An arginine stands on a helix of the target, a short way along from a pair of leucines, so that a positive charge and a greasy patch sit side by side. The target is an exonuclease domain-containing protein from unclassified Candidatus Epulonipiscium, possibly just one domain of it, and the binder was a 65-residue minibinder. All structures and binding changes here are a computer model's predictions, and none was observed in an experiment.

Target sequence: MDKYVVLDIESTGTKPTESEIIEIGALYIQDNQIVKKFNTFVKPTQSIPSYVTNITGIQDEWVKFAPDISKVLPKFISFCEDAVLVGHNITLFDYRILKANAIKLNLDFNFKIIDTLLIARSGLKHLESRKLGDLCTFYNINLTNAHRAYSDALATYYLLLNLHKDFGEDNPDLFIPKQVNWKIPKPK

Starting binder: NKEKYVDMLENAKDVYELEKAMKQVLKEMGVSEEKAKRVMDKLPIQDQISGNDMEELLDKYIEAL

Structure prediction before any mutation:
């Protein structure tokens, strides 16, 4: 596990085939050091739903002049190289939305993943919540801009370090990268 | 009603929602709460979600009944 990308996205929804990416934040990690960063807004084709703005703070006027997904996603895929992707709930959220958008653009997107939510579910069963913010509180990780992609990606990186410190020696299987076999559901 | 059940699973936004959705699907199929718990304990959903799409996931849980 020498090279990995810790990422978070913000999107207009949660359903992979209907959601548009509006922000990507990521850190490229090599030899336990952040070696490059990716932090960009993405221009959606539709207005950002108000509940998304309420959670993230991202306004339509902030993304109005941002590059669209057809310009951003190829650059992001190149940024990832052949690294393992890491995220909080990446299995059911970030990976699937990224994959669905990549397919629409005829881009290859196939990465192994590590999901910090699933590690925390296995290792920290006693906690009432394993949401990123609550795990940051548990581990004393400062999360000042919750629900902003780069800030959440950075917090997820520190969460991964803490989880590995706690569980890496005794439960190394929790940190084995997993192949994702999710396929876009057929249209009705 | 397989398409309905697959849609219910696809709407889950995290592993907790997916677990609830699978339990609800089994309930709608007439599976007792006790039998659904045994299947869900035998096949922990987090071990299944990366390797399967939602249709394959549903098929695994039905087969395990």
């Amino acid at each position: 596990m020498d090279k990995y990308v810790v990422l978070d996205i913000e999107s207009t929804g949660t359903k992979p085939t209907e959601s548009e990416i509006i922000e990507i934040g990521a850190l490229y990690i090599q030899d336990n050091q952040i070696v490059k960063k990716f932090n960009t807004f993405v221009k959606p084709t539709q207005s950002i739903p108000s509940y998304v703005t309420n959670i993230t703070g991202i306004q339509d006027e902030w993304v109005k002049f941002a590059p669209d997904i057809s310009k951003v996603l190829p650059k992001f895929i190149s940024f990832c190289e052949d690294a393992v992707l890491v995220g909080h709930n990446i299995t059911l959220f970030d990976y699937r939305i990224l994959k669905a958008n990549a397919i629409k653009l005829n881009l290859d997107f196939n990465f192994k993943i590590i999901d910090t939510l699933l590690i925390a579910r296995s290792g920290l069963k006693h906690l009432e919540s394993r949401k990123l913010g609550d795990l940051c509180t548990f581990y004393n990780i400062n999360l000042t801009n919750a629900h902003r992609a780069y800030s959440d990606a950075l917090a997820t990186y520190y969460l991964l370090l803490n989880l590995h410190k706690d569980f890496g020696e005794d439960n190394p299987d929790l940190f084995i990268p997993k192949q994702v076999n999710w396929k876009i559901p057929k249209p009705k | 009603n397989k398409e309905k059940y697959v849609d219910m699973l696809e709407n889950a936004k995290d592993v907790y929602e997916l677990e609830k959705a699978m339990k609800q699907v089994l309930k709608e199929m007439g599976v007792s709460e006790e039998k659904a718990k045994r299947v869900m304990d035998k096949l922990p959903i987090q071990d299944q979600i990366s390797g399967n799409d939602m249709e394959e996931l549903l098929d695994k849980y039905i087969e395990a009944l």

That arginine is the target's R121, and the leucines are L117 and L118. In the starting complex, the binder's second helix brought V15, Y16 and E19 up to R121, with L18 against the target's L92. The binder's fourth helix laid I49 on the target's T91, L92 and L118, while the backbone of binder S50 bonded to that of target N181. Each mutant was made from the parent sequence, meaning the best design up to that point, and compared with it. Replacements always refer to the binder.

The first mutant, K20Y, was predicted to be harmful. Position 20, in the second helix, made no lasting contact with the target as either lysine or tyrosine. Farther away, the binder's D53 stopped resting against the target's K183, but the contacts offer no clear link between that loss and the replacement.

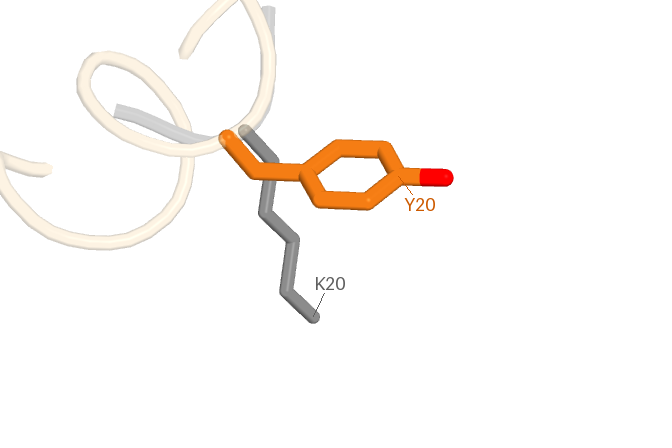
K20Y, with the old side chain in gray and the new one in orange; target residues are blue in the close-ups, though none is near enough to appear here. Here and below, any dashes link polar atoms that lie close in one sampled model; the text follows the consensus of the predictions, so the two can differ.

With E19W, predicted binding was much weaker. The glutamate had formed a salt bridge with the target's R121, and with tryptophan there, the model could not place the binder reliably. Exchanging a negative charge for a large neutral ring probably both removed an attraction and crowded the site.

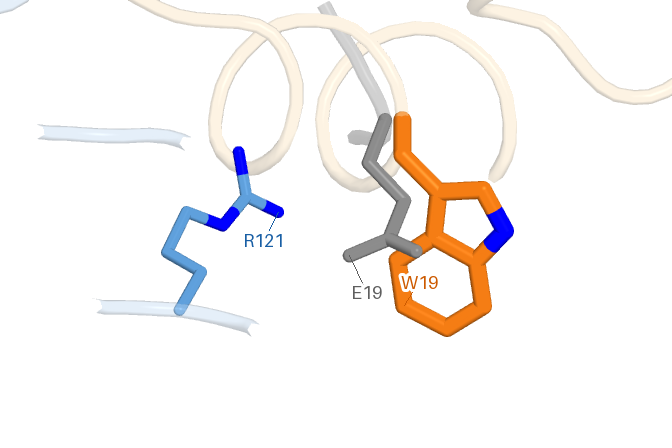
E19W beside the target's R121.

The double mutant D7E/Y16D was more likely to bind, by the model, and became the parent sequence. Y16 had leaned on the target's R121 and hydrogen-bonded to R130. Aspartate stayed against R121 and formed salt bridges with both arginines. Nearby, the binder's D14 settled against target N89 and L117, and the backbone of V15 gained a hydrogen bond to N89.

In the first helix, E7 did not keep the salt bridge that D7 had made with the target's K188, and a few other contacts faded, including binder E10 against target P185. An acid between two arginines is the more appealing explanation for the gain, but neither replacement was tested alone.

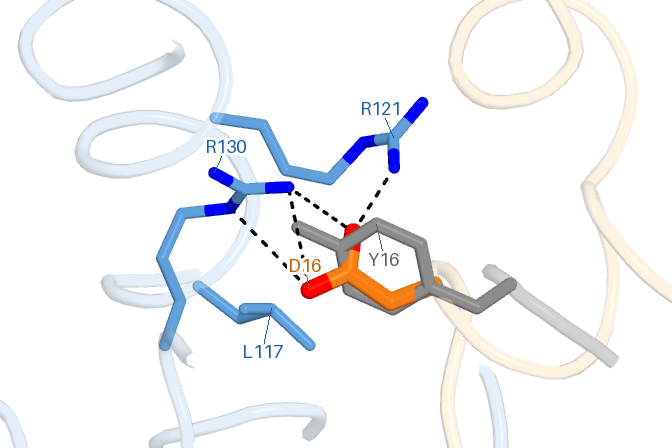
Y16D with the target's L117, R121 and R130.

L18A/D53V was predicted to be very harmful. L18 had rested on the target's L92, which alanine could hardly reach. In the loop after the fourth helix, D53 had only grazed target R96, W182 and P185, whereas valine lay against P185. The binder also lost the V15 backbone bond to N89, the I49 contact with T91 and the S50 backbone bond to N181. Both parts of the interface seem to have loosened, though the blame cannot be divided between the replacements.

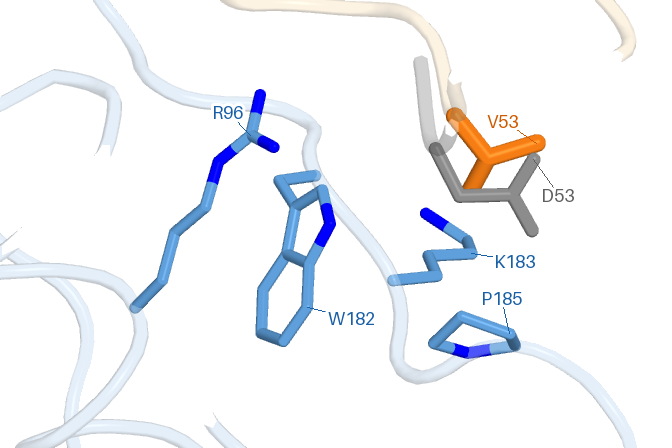
D53V with the target's R96, W182, K183 and P185.

V15E made the binder far less likely to bind, by the model. Valine had nestled among the target's L92, L117, L118 and R121, and the glutamate mutant had no trustworthy bound structure. Despite the nearby arginine, this spot is mostly hydrocarbon, and burying a charge there would probably be costly.

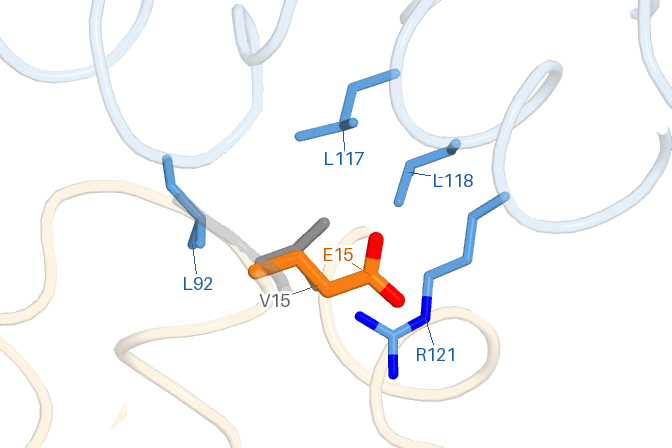
V15E among the target's L92, L117, L118 and R121.

Predicted binding also fell sharply with I49P. Isoleucine had covered the target's T91 and L92 while its backbone hydrogen-bonded to R96, and proline held on to none of them. The binder's V15 parted from L117, L18 from L92, and the S50 backbone from N181. Proline offers less hydrophobic reach and lacks the amide hydrogen a helix uses, so it may have distorted the fourth helix as well as vacating the patch.

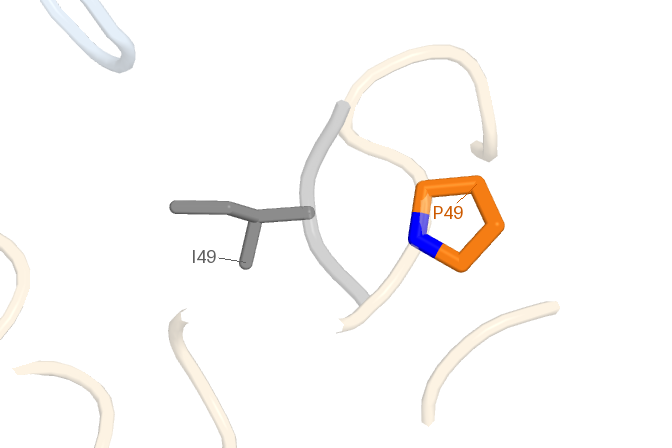
I49P, with the old binder laid onto the new pose and no target residue close enough to be drawn.

N52Y was predicted to be harmless, with no real gain either, so the parent sequence stayed. This loop residue hydrogen-bonded to the target's R96 through its backbone, which tyrosine did just as asparagine had.

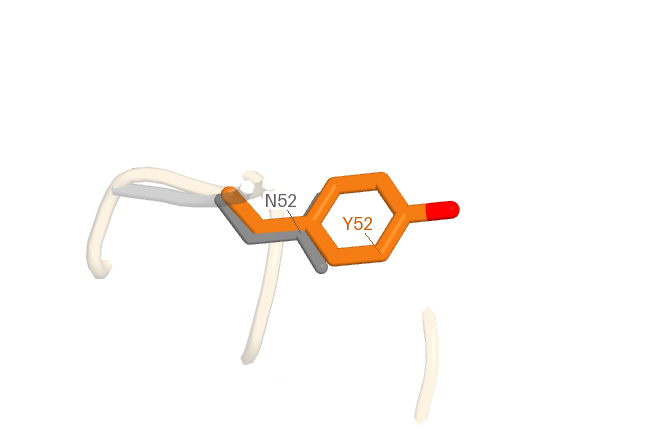
N52Y, with no target residue near enough to be shown.

S50E left predicted binding about where it was and was not kept. Glutamate preserved serine's backbone bonds to the target's N181 and W182, and added a salt bridge and side-chain contact with K178. The cost of drawing charged groups out of water may have cancelled the new attraction.

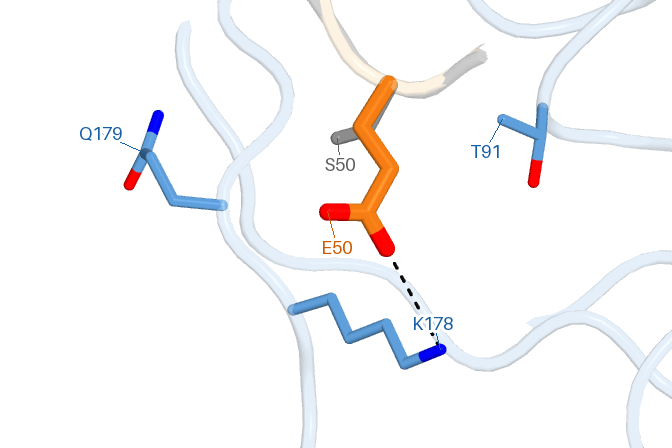
S50E with the target's T91, K178 and Q179.

For V15Y/D16Q, predicted binding was far weaker, and the model found no convincing way to dock the binder. Tyrosine put a bulky ring where valine had fitted among the target's leucines, while glutamine removed the charge that had paired with R121 and R130. Either could have done the damage.

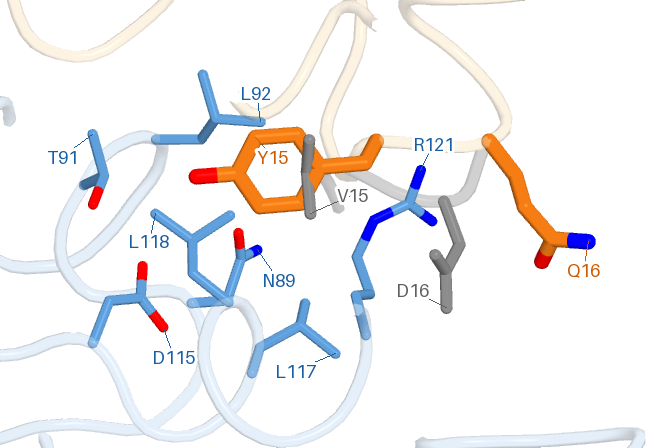
V15Y/D16Q with the target's N89, T91, L92, D115, L117, L118 and R121.

M54K was predicted to be helpful and was carried forward. Methionine, in the fifth helix, had just brushed the target's L92 and R96. Lysine made no persistent contact, and the binder's L18 even lost its hold on L92, so the contacts do not explain the gain. Lysine may simply suit a position facing water.

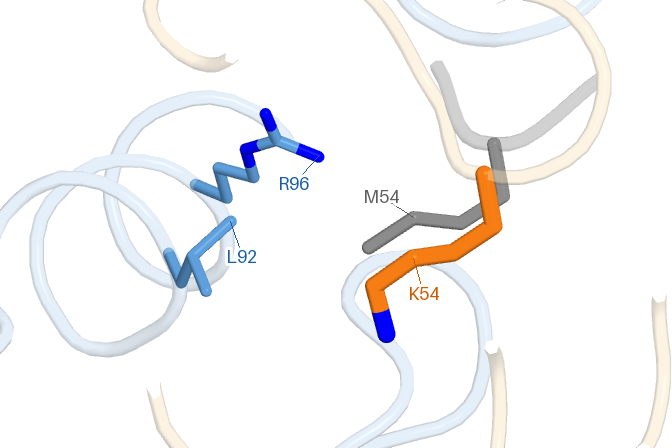
M54K near the target's L92 and R96.

The V15A mutant was less likely to bind, by the model. Alanine still touched the target's R121 but gave up L92, L117 and L118. Elsewhere, the binder's N52 traded its bond to R96 for contacts with W182 and the K183 backbone. Together with the glutamate result, this suggests that position 15 needs enough nonpolar bulk to reach the leucines.

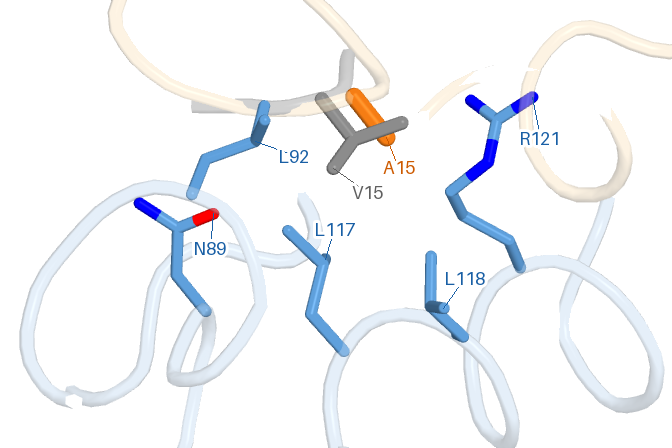
V15A with the target's N89, L92, L117, L118 and R121.

S50L gave stronger predicted binding and joined the parent sequence. The backbone bonds to the target's N181 and W182 survived, the leucine side chain lay against K178, and the binder's L18 returned to L92. Glutamate had also reached K178, without benefit. Leucine may have done better because it could cover the hydrocarbon stem of that lysine without bringing a charge into the interface.

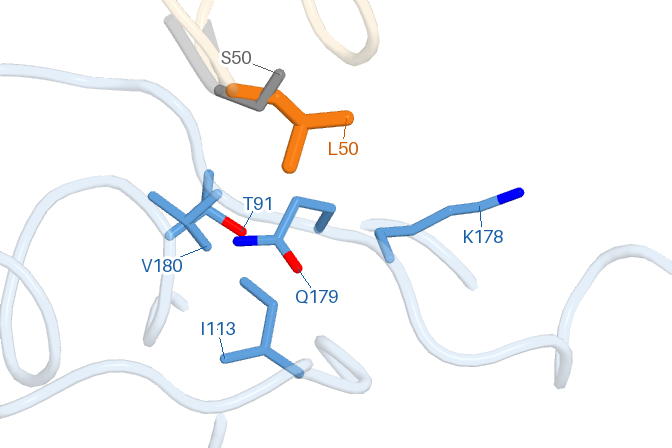
S50L with the target's T91, I113, K178, Q179 and V180.

L18I was predicted to be harmful. Isoleucine touched the target's L92 as leucine had, but the binder's D14 and the V15 backbone both let go of N89. Isoleucine branches closer to the backbone, and that may have nudged the start of the second helix out of position.

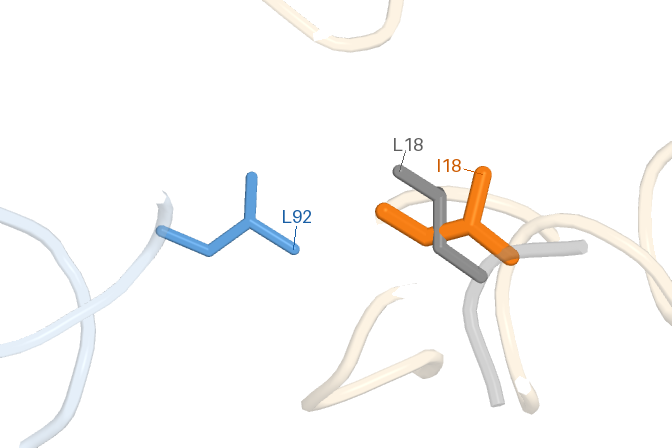
L18I against the target's L92.

By the model, G51W was about as likely to bind as the parent sequence, which was retained. Glycine, at the end of the fourth helix, had skimmed the target's N181 and W182. Tryptophan made fuller contact with N181, while the binder's Q46 lost its hydrogen bond to R121. There was apparently room for a large ring, but no net reward.

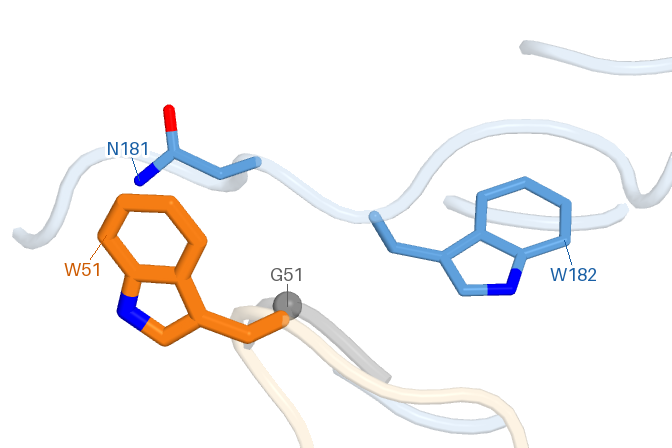
G51W beside the target's N181 and W182.

Predicted binding was weaker for D16E/E17D, which swapped neighboring acids in the second helix. E16 kept the salt bridges to the target's R121 and R130 and added close contact with L117 and R130. The shorter D17, however, lost the salt bridge E17 had made with K131, and the V15 backbone bond to N89 disappeared. Total charge was unchanged, so reach probably mattered, although the two replacements cannot be separated.

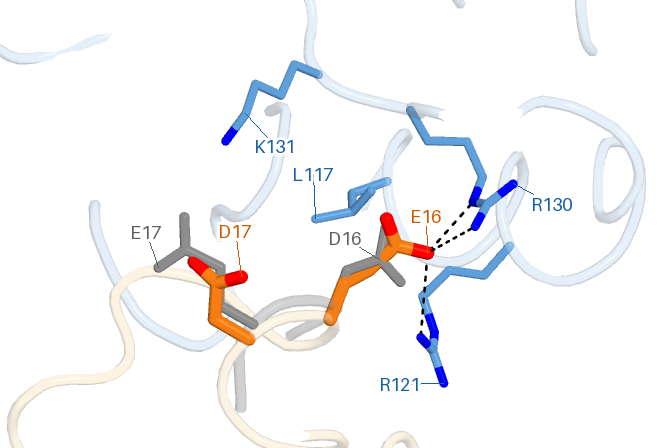
D16E/E17D with the target's L117, R121, R130 and K131.

K13L was predicted to be neutral and was set aside. Both residues used their backbone to hydrogen-bond to the target's N89. Leucine also touched T14, but that extra contact from the loop before the second helix seemed to be worth little.

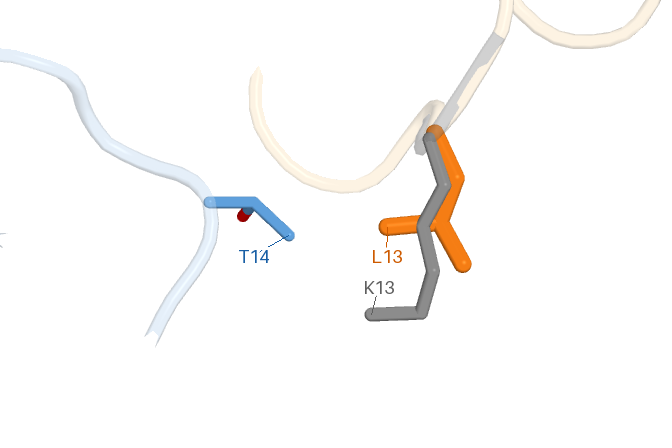
K13L next to the target's T14.

L50Y made binding less likely, by the model. Tyrosine kept leucine's contact with the target's K178 and its backbone bonds to N181 and W182, and extended to T91, I113 and L118. The binder's I49 also reached L118, but the V15 backbone bond to N89 was lost. The ring may have been large enough to shift the binder, spoiling the fit elsewhere despite touching more of the target.

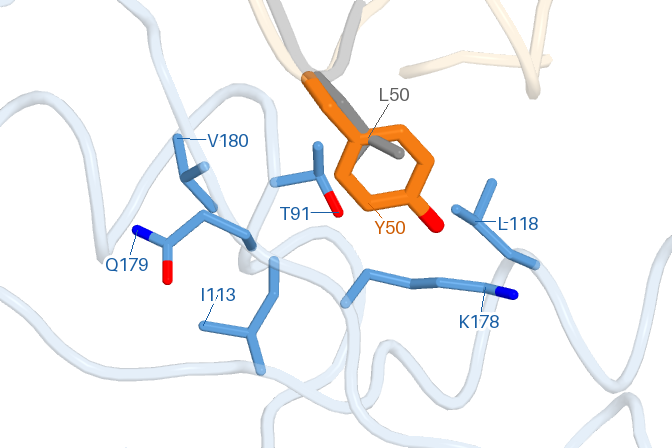
L50Y with the target's T91, I113, L118, K178, Q179 and V180.

E19G was predicted to be harmful. The salt bridge to the target's R121 vanished, and glycine made no contact in its place. Glycine also tends to destabilize helices. Since both a tiny and a huge neutral residue fared worse than glutamate, the charge itself probably mattered.

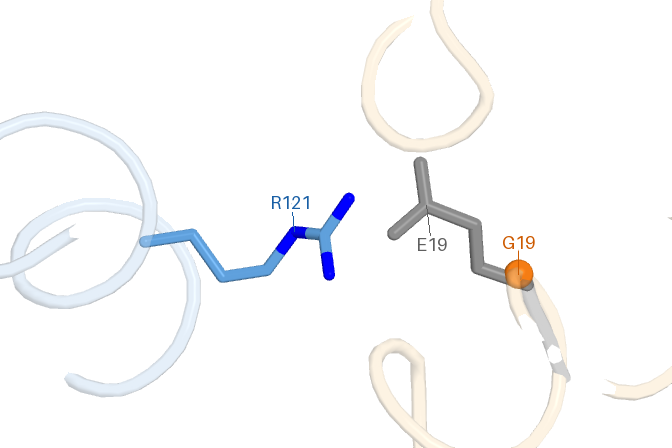
E19G near the target's R121.

The best design overall was the one completed by S50L, carrying D7E/Y16D/S50L/M54K. Its predicted binding was much stronger than that of the starting binder, and the model was confident in its interface.

Final binder: NKEKYVEMLENAKDVDELEKAMKQVLKEMGVSEEKAKRVMDKLPIQDQILGNDKEELLDKYIEAL

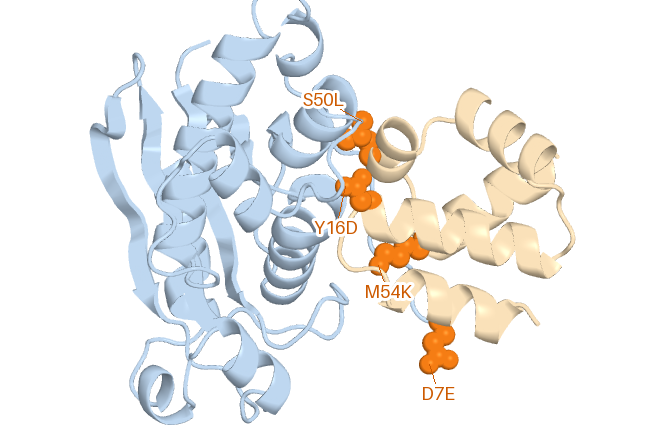
The whole final complex, with the target in pale blue, the binder in pale orange and the side chains that differ from the start as orange spheres.

For this target, the predictions favor a compact hydrophobic core with acids along one edge. On the binder, position 15 needs a modest nonpolar side chain such as valine against the target's L117, L118 and R121. Leucine at 18 and isoleucine at 49 cover the target's L92 and, from 49, T91. Leucine was the best residue tried at 50, beside K178, where the backbone pairs with N181 and W182. The favored acidic edge has binder D16 between R121 and R130, E19 on R121, and D14 and E17 on K131, although D14 was never varied and positions 16 and 17 were changed only in pairs. Binder positions 13, 51 and 52 tolerated the replacements tried, and lysine was preferred to methionine at 54.

The predictions argue against a charge or a very small residue at 15, proline at 49, tyrosine at 50 and removal of the acid at 19. They also favor preserving the hydrogen bond from the V15 backbone to the target's N89, whose loss accompanied several drops in predicted binding, even in mutants that gained contacts elsewhere.